# Designing a minibinder against the ACP synthase of *Hathewaya histolytica*

An arginine on an exposed helix is the most distinctive residue of this site, with other arginines and several glutamates close by on the same helix. It belongs to the target, citrate lyase holo-[acyl-carrier protein] synthase, and the binder is a 90-residue helical minibinder. Nobody measured binding here: every structure and every effect below was computed by a structure prediction model.

Target: MWRRLSLVIPHIRIMYSAEDVLNAREYRVSFQEDLIEEYKETLVVMRVNYPGIEKDNRLTRDIIGIMKEEVYKIFQADILFSKEDFTAEGPLVFWVIKGDSLKIKKTTVDIEETHILGRTLDIDVYNALGNSLSRSDIGYDKRVCFLCNEYAHLCVRSKKHNIKSIIDFIENRYEKYINMEKVHDDK

Starting binder: QQINKEFIVNFFNKLMNSRHFRKLKKKRKDNDKKLKKVNKYYKKLEELANTSDEDDVYEVAIDLLDALFDLYFDDDADLDDVDDLNYFLQ

This is the structural model for those sequences.
């Protein structure tokens, strides 16, 4: 009979509070400023755009892991720093990338708009001076809600879509990605 | 997680004093109407926190949240804290 008490660390459920989310954000902003000061290059920060408190979960970890590799393939040798974190804000990936920050922003917006999992992501880009780059800085319109044609900001503000519908969309995109991978791997 | 008066007040105190919000505020003119509206509701929230029940604090918190959405939308700014609170108050 196999004993698992002392030799198997049970999965500890990490229950984040809303205050934990705020504290994690303050730490992240400070860490981002340190990276900009050290490297003086473009900073890219990727998250899954997941609603509510429980942002670090199996779904968001799987999505970030997939998309981490996709972003790495695009930037490869230009990556000067890479770090993956798991906090109350959910899975986070940081990159410092050598190159023109506006071109990098355009590339990250293209990923968000065209990859099947891209609509589930929020990829922030900061220039070498630490200024956040917006879609308007590269001539693009504001981010559109992935459930409707409204600006994402207005949908969140009005609570047009409940949390379950948002999570269902993210799950459905992940399932579509996995099914596409199964078809490609049938050889 | 319970959403109560203390949580709401603490959340907005951290947001309003955050480095992110201070940078956004510095981009604004001294007479910016949207920033004035944010500051008005934040001051009202602080006043109610010491003397009023959770329903009064909740109503002002919604007004403050709306004012923040207006401000952040103009700047195309990162809304994560504001978005999170909007969902927490569901």
């Amino acid at each position: 009979m196999w004993r698992r008490l002392s030799l198997v660390i049970p999965h500890i459920r990490i229950m984040y509070s809303a205050e934990d989310v705020l504290n994690a954000r303050e730490y992240r902003v400070s860490f981002q400023e340190d990276l900009i000061e050290e490297y003086k290059e473009t900073l890219v920060v990727m998250r899954v755009n997941y609603p509510g408190i429980e942002k670090d979960n199996r779904l968001t970890r799987d999505i970030i892991g997939i998309m981490k590799e996709e972003v790495y393939k695009i930037f490869q040798a230009d990556i000067l720093f890479s770090k993956e974190d798991f906090t109350a804000e959910g899975p986070l990936v940081f990159w410092v990338i050598k190159g023109d920050s506006l071109k990098i922003k355009k590339t990250t917006v293209d990923i968000e708009e065209t990859h099947i999992l891209g609509r589930t992501l929020d990829i922030d880009v900061y220039n070498a001076l630490g200024n956040s780059l917006s879609r308007s800085d590269i001539g693009y319109d504001k981010r559109v809600c992935f459930l409707c044609n409204e600006y994402a900001h207005l949908c969140v503000r009005s609570k047009k879509h409940n949390i379950k519908s948002i999570i269902d969309f993210i799950e459905n995109r992940y399932e579509k990605y996995i099914n596409m991978e199964k078809v490609h791997d049938d050889k | 997680q319970q959403i109560n008066k203390e949580f709401i007040v603490n959340f907005f105190n951290k947001l309003m004093n955050s480095r992110h919000f201070r940078k956004l505020k510095k981009k604004r003119k001294d007479n910016d109407k949207k920033l004035k509206k944010v500051n008005k509701y934040y001051k009202k929230l602080e006043e109610l926190a010491n003397t009023s029940d959770e329903d009064d604090v909740y109503e002002v918190a919604i007004d403050l949240l709306d004012a923040l959405f207006d401000l952040y939308f103009d700047d195309d700014a990162d809304l994560d804290d504001v978005d999170d609170l909007n969902y927490f108050l569901q």

That arginine is R25. Around it on the target helix lie A18, E19, L22, E26, V29, S30 and E33. A second helical patch offers H153, V156, R157 and I163, and loops supply P51, G52, I53, K55, S132 and K142. In the starting model, the binder's helices 1 and 2 ran along the first target helix, while its helix 5 reached R25, the loops and the second patch.

Each mutant below was compared with the working design, the best found up to that point, and replaced it only if it came out ahead.

## 1. L15Y and D81E

L15, on binder helix 1, had no steady contact with the target. D81, on helix 5, packed against target L22 and R25 and formed a salt bridge with R25. The double mutant was predicted to bind better, and became the working design. Y15 now made slight contact with L22, and E81 only grazed R25, while binder D84 gained a salt bridge to that arginine. The new tyrosine contact may have helped, but the two mutations were not separated.

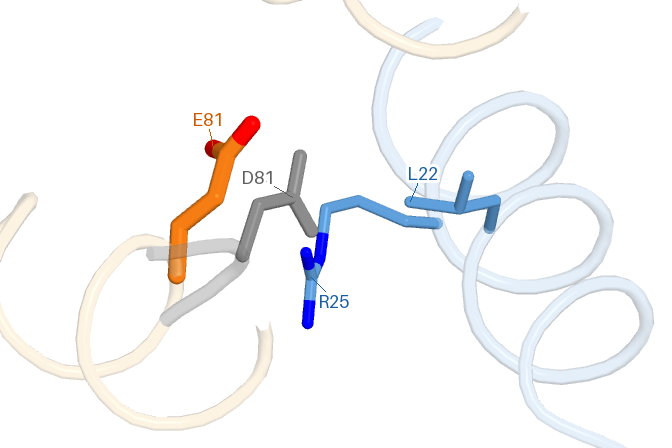
Close-up of D81E with target residues L22 and R25; the old side chain is gray, the new one orange and the target's residues blue. Each close-up shows one of several predicted models, with close polar atoms joined by dashes; the text counts only contacts that most of the models share.

## 2. R19L

R19, on binder helix 2, packed against target E26, V29 and S30, and its backbone hydrogen-bonded to E26. With leucine there, the modelled interface improved, so the mutation was kept. L19 held the backbone hydrogen bond and still packed on V29 and S30. The arginine had formed no salt bridge in the working design, so giving up its charge for a nonpolar side chain beside V29 probably cost little.

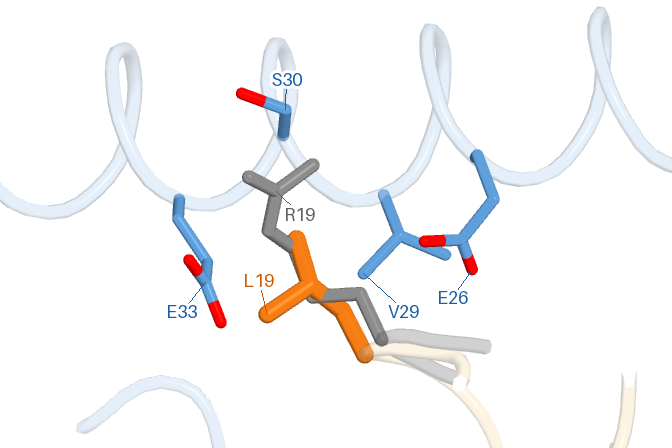
Close-up of R19L with target residues E26, V29, S30 and E33.

## 3. K14E and L79I

K14, on binder helix 1, packed on target E19 and L22 and hydrogen-bonded to N23. L79, on helix 5, packed on A152, H153 and V156. Predicted affinity was lower for this mutant, and the working design stayed as it was. E14 kept only L22, and I79 only H153. A likely contributor is charge, since the mutation set a negative side chain near the target's own E19, though the loss at position 79 may have mattered too.

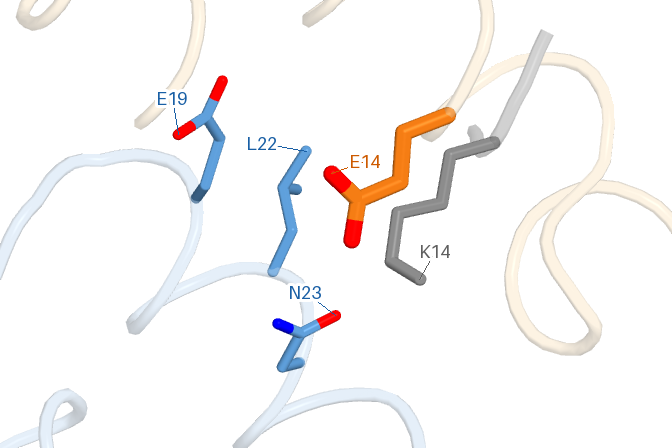
Close-up of K14E with target residues E19, L22 and N23.

## 4. E81S, D83E and Y87E

All three positions lie on binder helix 5. E81 packed on target R25 and formed a salt bridge with R28, D83 packed on V156, and Y87 packed on G52, I53 and I163. The triple mutant came out behind in the prediction and was dropped. S81 still touched R25 and E83 still touched V156, but E87 was left with a hydrogen bond to the backbone of G52, and the whole binder shifted. A charged side chain is probably a poor stand-in for an aromatic one beside two isoleucines, although the serine also gave up a salt bridge.

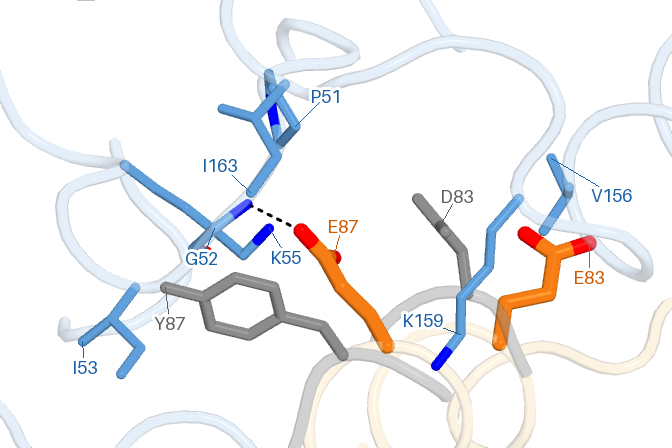
Close-up of Y87E and D83E with target residues P51, G52, I53, K55, V156, K159 and I163.

## 5. F7L and K14Q

F7 packed on target A18, one turn or so before K14 on the same binder helix; K14 again touched E19 and L22 and hydrogen-bonded to N23. This pair was predicted to weaken binding, so neither mutation was carried forward. L7 lost steady contact with the target. Q14 kept L22 and the hydrogen bond to N23 but not E19. Glutamine has no charge to offer a glutamate, and leucine is smaller than phenylalanine; either change could account for the loss.

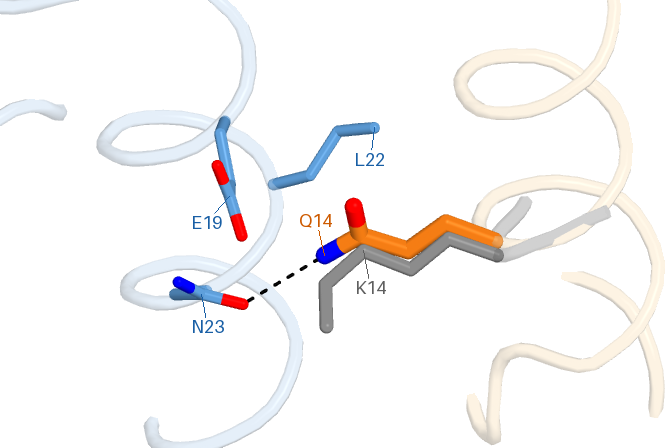
Close-up of K14Q with target residues E19, L22 and N23.

## 6. Y87L

Here Y87 was changed alone. In the working design it packed on target G52, I53 and I163. The leucine mutant was predicted to bind worse, and the tyrosine stayed. L87 packed on P51 and I163, but no longer on G52 or I53. Leucine is nonpolar too, so the likelier shortfall is in size or aromatic character.

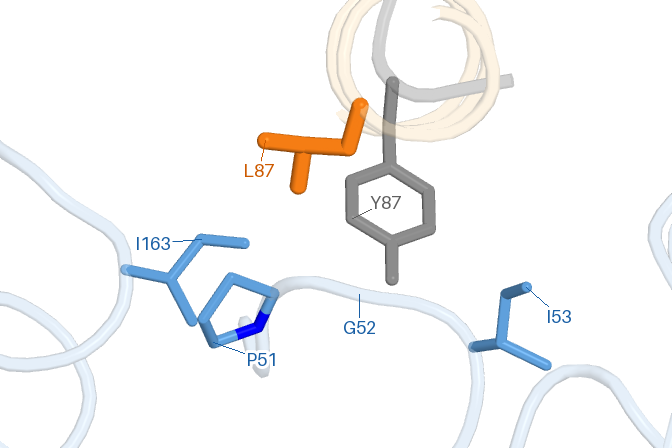
Close-up of Y87L with target residues P51, G52, I53 and I163.

## 7. S18Y and F73W

S18, in a binder loop, packed on target E26. F73, in another loop, packed on H153. With both made larger, the modelled interface deteriorated, and the working design was retained. Locally the contacts multiplied: Y18 reached R25 and V29, and W73 reached K142, Y151, H153 and L154. But the binder shifted, and L19 lost its backbone hydrogen bond to E26. The added bulk may have been accommodated at the expense of contacts elsewhere.

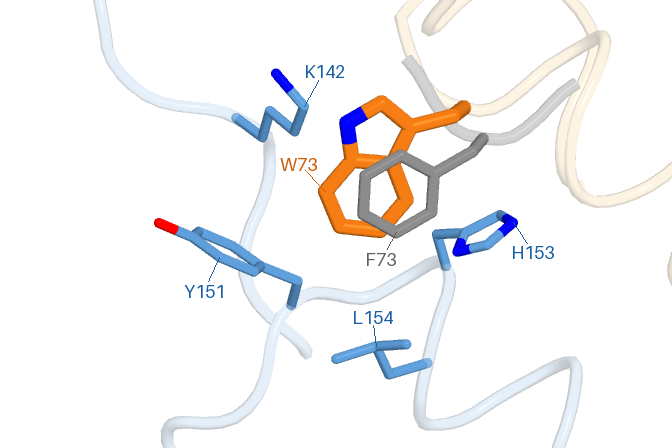
Close-up of F73W with target residues K142, Y151, H153 and L154.

## 8. H20E, A77E and E81Q

H20, on binder helix 2, packed on target R25, with a backbone hydrogen bond to E26. A77, on helix 5, lightly touched R47, D124 and S132, and E81 paired with R28 while packing on R25. Together the three mutations were predicted to weaken binding, and none was kept. E20 formed a salt bridge with R25 but lost the backbone bond to E26. E77 packed on S134, and Q81 on L22 and R25. Uncharged glutamine could not keep the salt bridge to R28, which may be part of the reason.

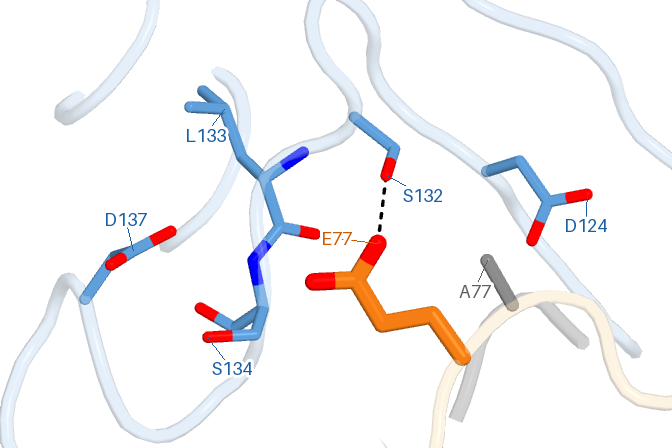
Close-up of A77E with target residues D124, S132, L133, S134 and D137.

## 9. F11H and E81M

F11, on binder helix 1, packed on target A18 and L22. E81 packed on R25 and formed its salt bridge with R28. The double mutant fell behind the working design in predicted affinity and was set aside. H11 packed on E19 and L22 instead, and M81 kept only its packing on R25. New hydrogen bonds from binder K23 and K27 to the target backbone did not make up the difference. Methionine carries no charge for the arginines, and histidine is more polar than phenylalanine; the model does not say which counted more.

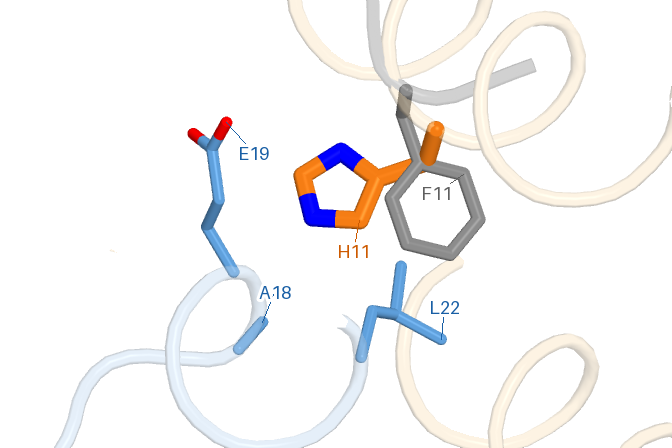
Close-up of F11H with target residues A18, E19 and L22.

## 10. Y15A and D84G

Y15 packed on target L22. D84, on binder helix 5, formed salt bridges with R25 and K55. For this mutant, binding was predicted to be far worse, and the working design went on unchanged. The model settled on no trustworthy placement of the binder, so there were no new contacts to read. An aromatic side chain and a negative charge had gone at once, and the share of each in the collapse is unknown.

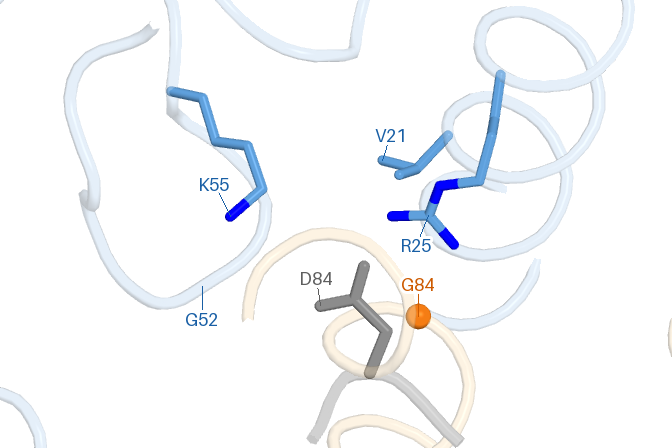
Close-up of D84G with target residues V21, R25, G52 and K55.

## 11. D74E and D76E

Both aspartates sat in the binder loop before helix 5. D74 packed on and formed a salt bridge with target K142, and D76 did the same with R135. Lengthening both left predicted affinity about where it was, and the working design was not replaced. Neither glutamate held a steady contact. The contacts alone would have suggested a loss, so these two loop salt bridges may contribute little in the model.

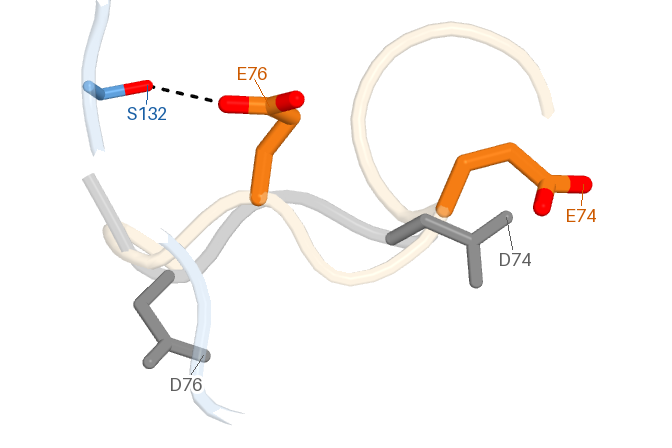
Close-up of D76E and D74E with target residue S132, the old binder laid onto the new pose.

## 12. F69R, D70S and Y87H

F69 and D70 lie on binder helix 4, where F69 packed on target V156 and R157 and D70 formed a salt bridge with R157. Y87 packed on G52, I53 and I163. The triple mutant was predicted to bind worse than the working design, which remained in place. R69 lay against R157 and K159, S70 made only slight contact with R157, and H87 kept G52 and I163 but lost I53. Putting a positive side chain beside positive target residues, while removing a negative one, probably hurt; the histidine may have added to it.

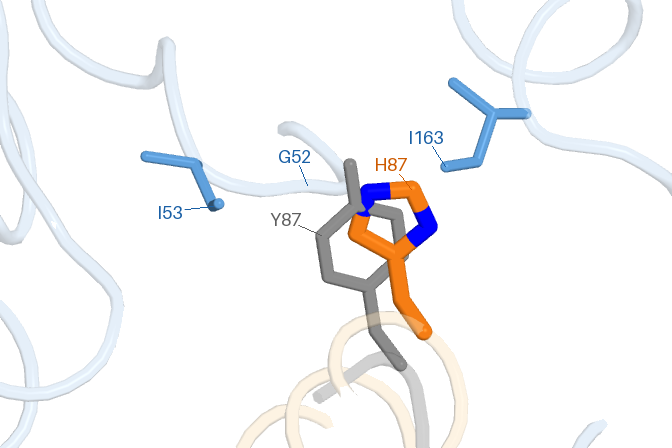
Close-up of Y87H with target residues G52, I53 and I163.

## 13. H20L and E81Y

H20 packed on target R25, with its backbone bonded to E26; E81 packed on R25 and paired with R28. This combination also lost ground in predicted affinity, and was not adopted. L20 packed on R25 and V29 without the backbone hydrogen bond, and Y81 packed on L22 and R25 without a salt bridge. Tyrosine is large but neutral, so the lost charge is a plausible cause, unresolved from the change at position 20.

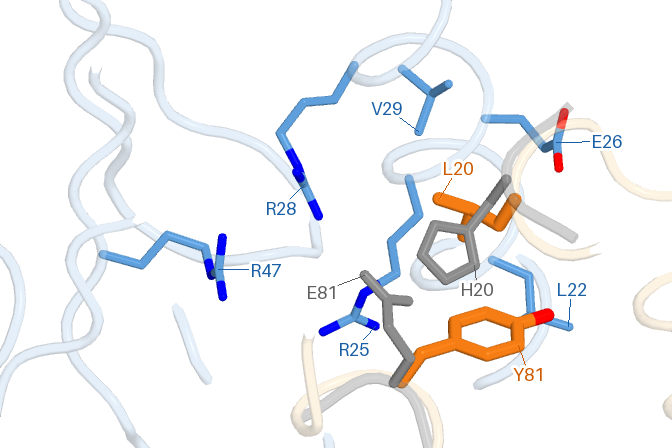
Close-up of E81Y and H20L with target residues L22, R25, E26, R28, V29 and R47.

## 14. L19F

L19, tested alone, packed on target V29 and S30 and kept its backbone hydrogen bond to E26. Phenylalanine in its place was predicted to bind less well, so leucine stayed. F19 retained the backbone bond and packed on V29 and E33, but not S30. Its larger aromatic ring may suit this partly polar stretch less well. Contacts farther off, including the salt bridge from binder D74 to K142, also disappeared, which the mutation does not directly explain.

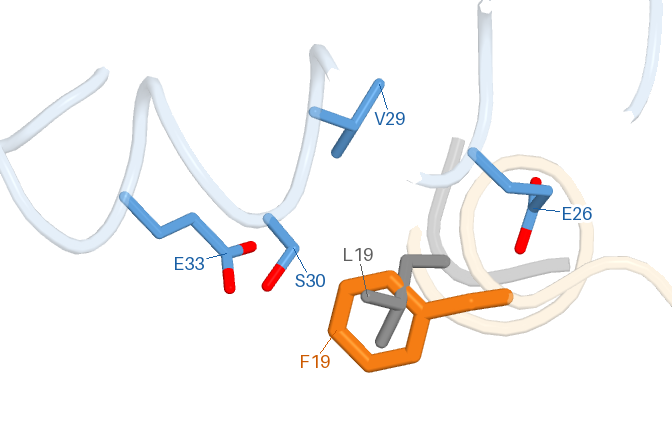
Close-up of L19F with target residues E26, V29, S30 and E33.

## 15. F11L, L19K and D83E

F11 packed on target A18 and L22, L19 on V29 and S30, and D83 on V156. The triple mutant was predicted to strengthen binding and became the new working design. L11 made only slight contact with A18 and L22, and E83 still packed on V156. K19 kept the backbone bond to E26 and the packing on V29, and added a hydrogen bond to S30 and a salt bridge with E33. The lysine's charge beside a glutamate is the most visible gain, but no mutant isolated it.

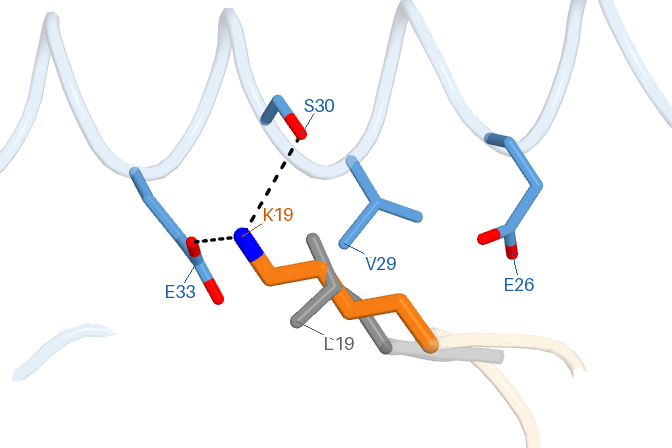
Close-up of L19K with target residues E26, V29, S30 and E33.

## 16. D32V and D76E

D32, on binder helix 3, had no steady contact with the target, and D76 formed a salt bridge with R135. No real change in predicted affinity followed, and the working design was left alone. V32 still touched nothing steadily, and E76 only skimmed R135, K142 and R143. Position 32 probably lies too far from the target to matter much to it.

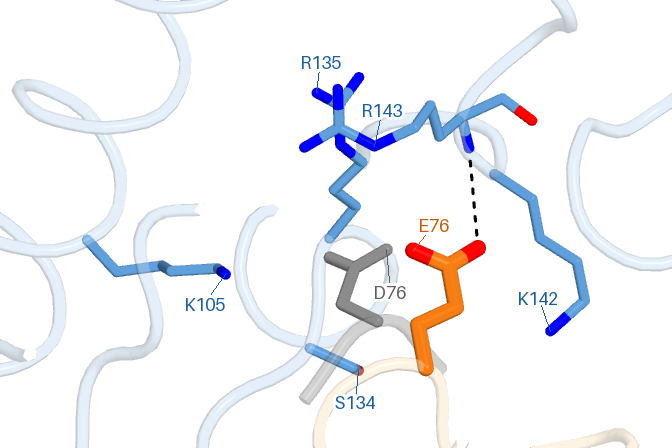
Close-up of D76E with target residues K105, S134, R135, K142 and R143.

## 17. H20S and A77P

H20 packed on target V29, with its backbone bonded to E26. A77 lightly touched D124 and S132. The double mutant came out ahead in the prediction and was carried forward. S20 kept the backbone bond but dropped V29, while P77 packed on D124 and S132. Proline is larger than alanine, which may explain the firmer contact there; how much the serine contributed is unknown.

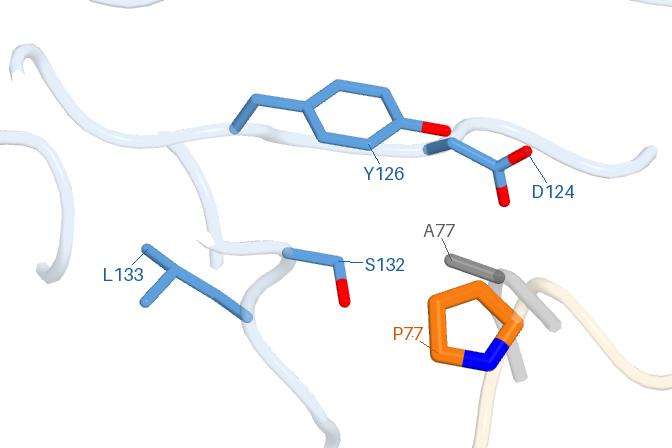
Close-up of A77P with target residues D124, Y126, S132 and L133.

## 18. I62L

I62, on binder helix 4, made slight contact with target K159. Leucine was predicted to bind about equally well, and the working design was kept. L62 made the same slight contact. The two side chains are alike in size and polarity, which fits the flat result.

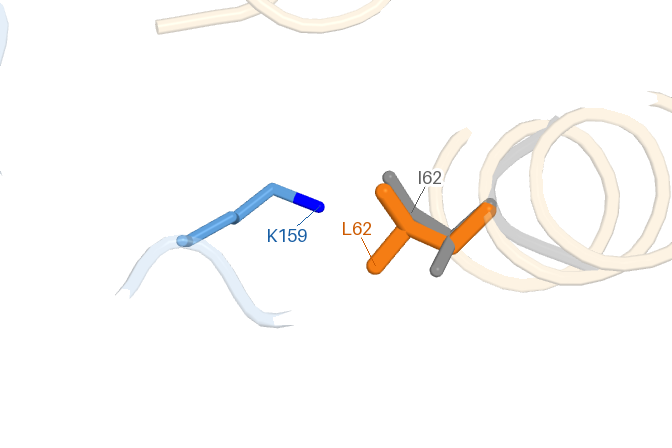
Close-up of I62L with target residue K159.

## The final design

The best design was the mutant with H20S and A77P, built on the earlier gains. It differs from the start by F11L, L15Y, R19K, H20S, A77P, D81E and D83E, and was predicted to bind far better than the starting binder, with a confidently modelled interface.

Final binder: QQINKEFIVNLFNKYMNSKSFRKLKKKRKDNDKKLKKVNKYYKKLEELANTSDEDDVYEVAIDLLDALFDLYFDDDPDLDEVEDLNYFLQ

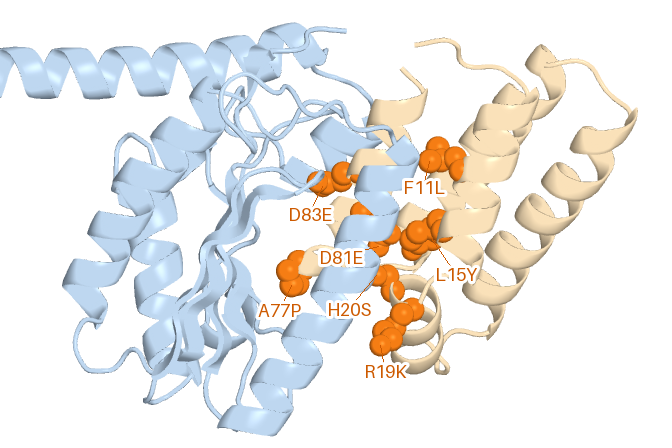
The whole final complex, with the target pale blue, the binder pale orange, and the side chains that differ from the start shown as orange spheres.

## What this target wants from a binder

The predictions favor a large aromatic side chain at binder position 87, against target P51, V156, I163 and I166. Leucine alone was worse there, and glutamate and histidine were worse in company with other mutations.

Along the arginine-bearing helix, they favor matching charge. A negative side chain at binder position 81 faces R25: serine, glutamine, methionine and tyrosine all appeared in weaker mutants, though never alone. At position 19, lysine can pair with E33; leucine also served, but phenylalanine did not. Lysine at position 14 looks worth keeping near E19, L22 and N23, since glutamate and glutamine both came in losing pairs.

Around R157 and K159, the predictions favor keeping F69 and D70 and avoiding added positive charge. Proline at 77 and tyrosine at 15 arrived in improved pairs, so their own worth is likely but unproven. Positions 32, 62 and 76 seem tolerant of the changes tried.

What to avoid, on this evidence, is neutralizing the acids that face the target's arginines, shrinking the aromatic at 87, or adding bulk for local contact alone: the larger side chains at 18 and 73 touched more of the target, yet that mutant was predicted to bind worse.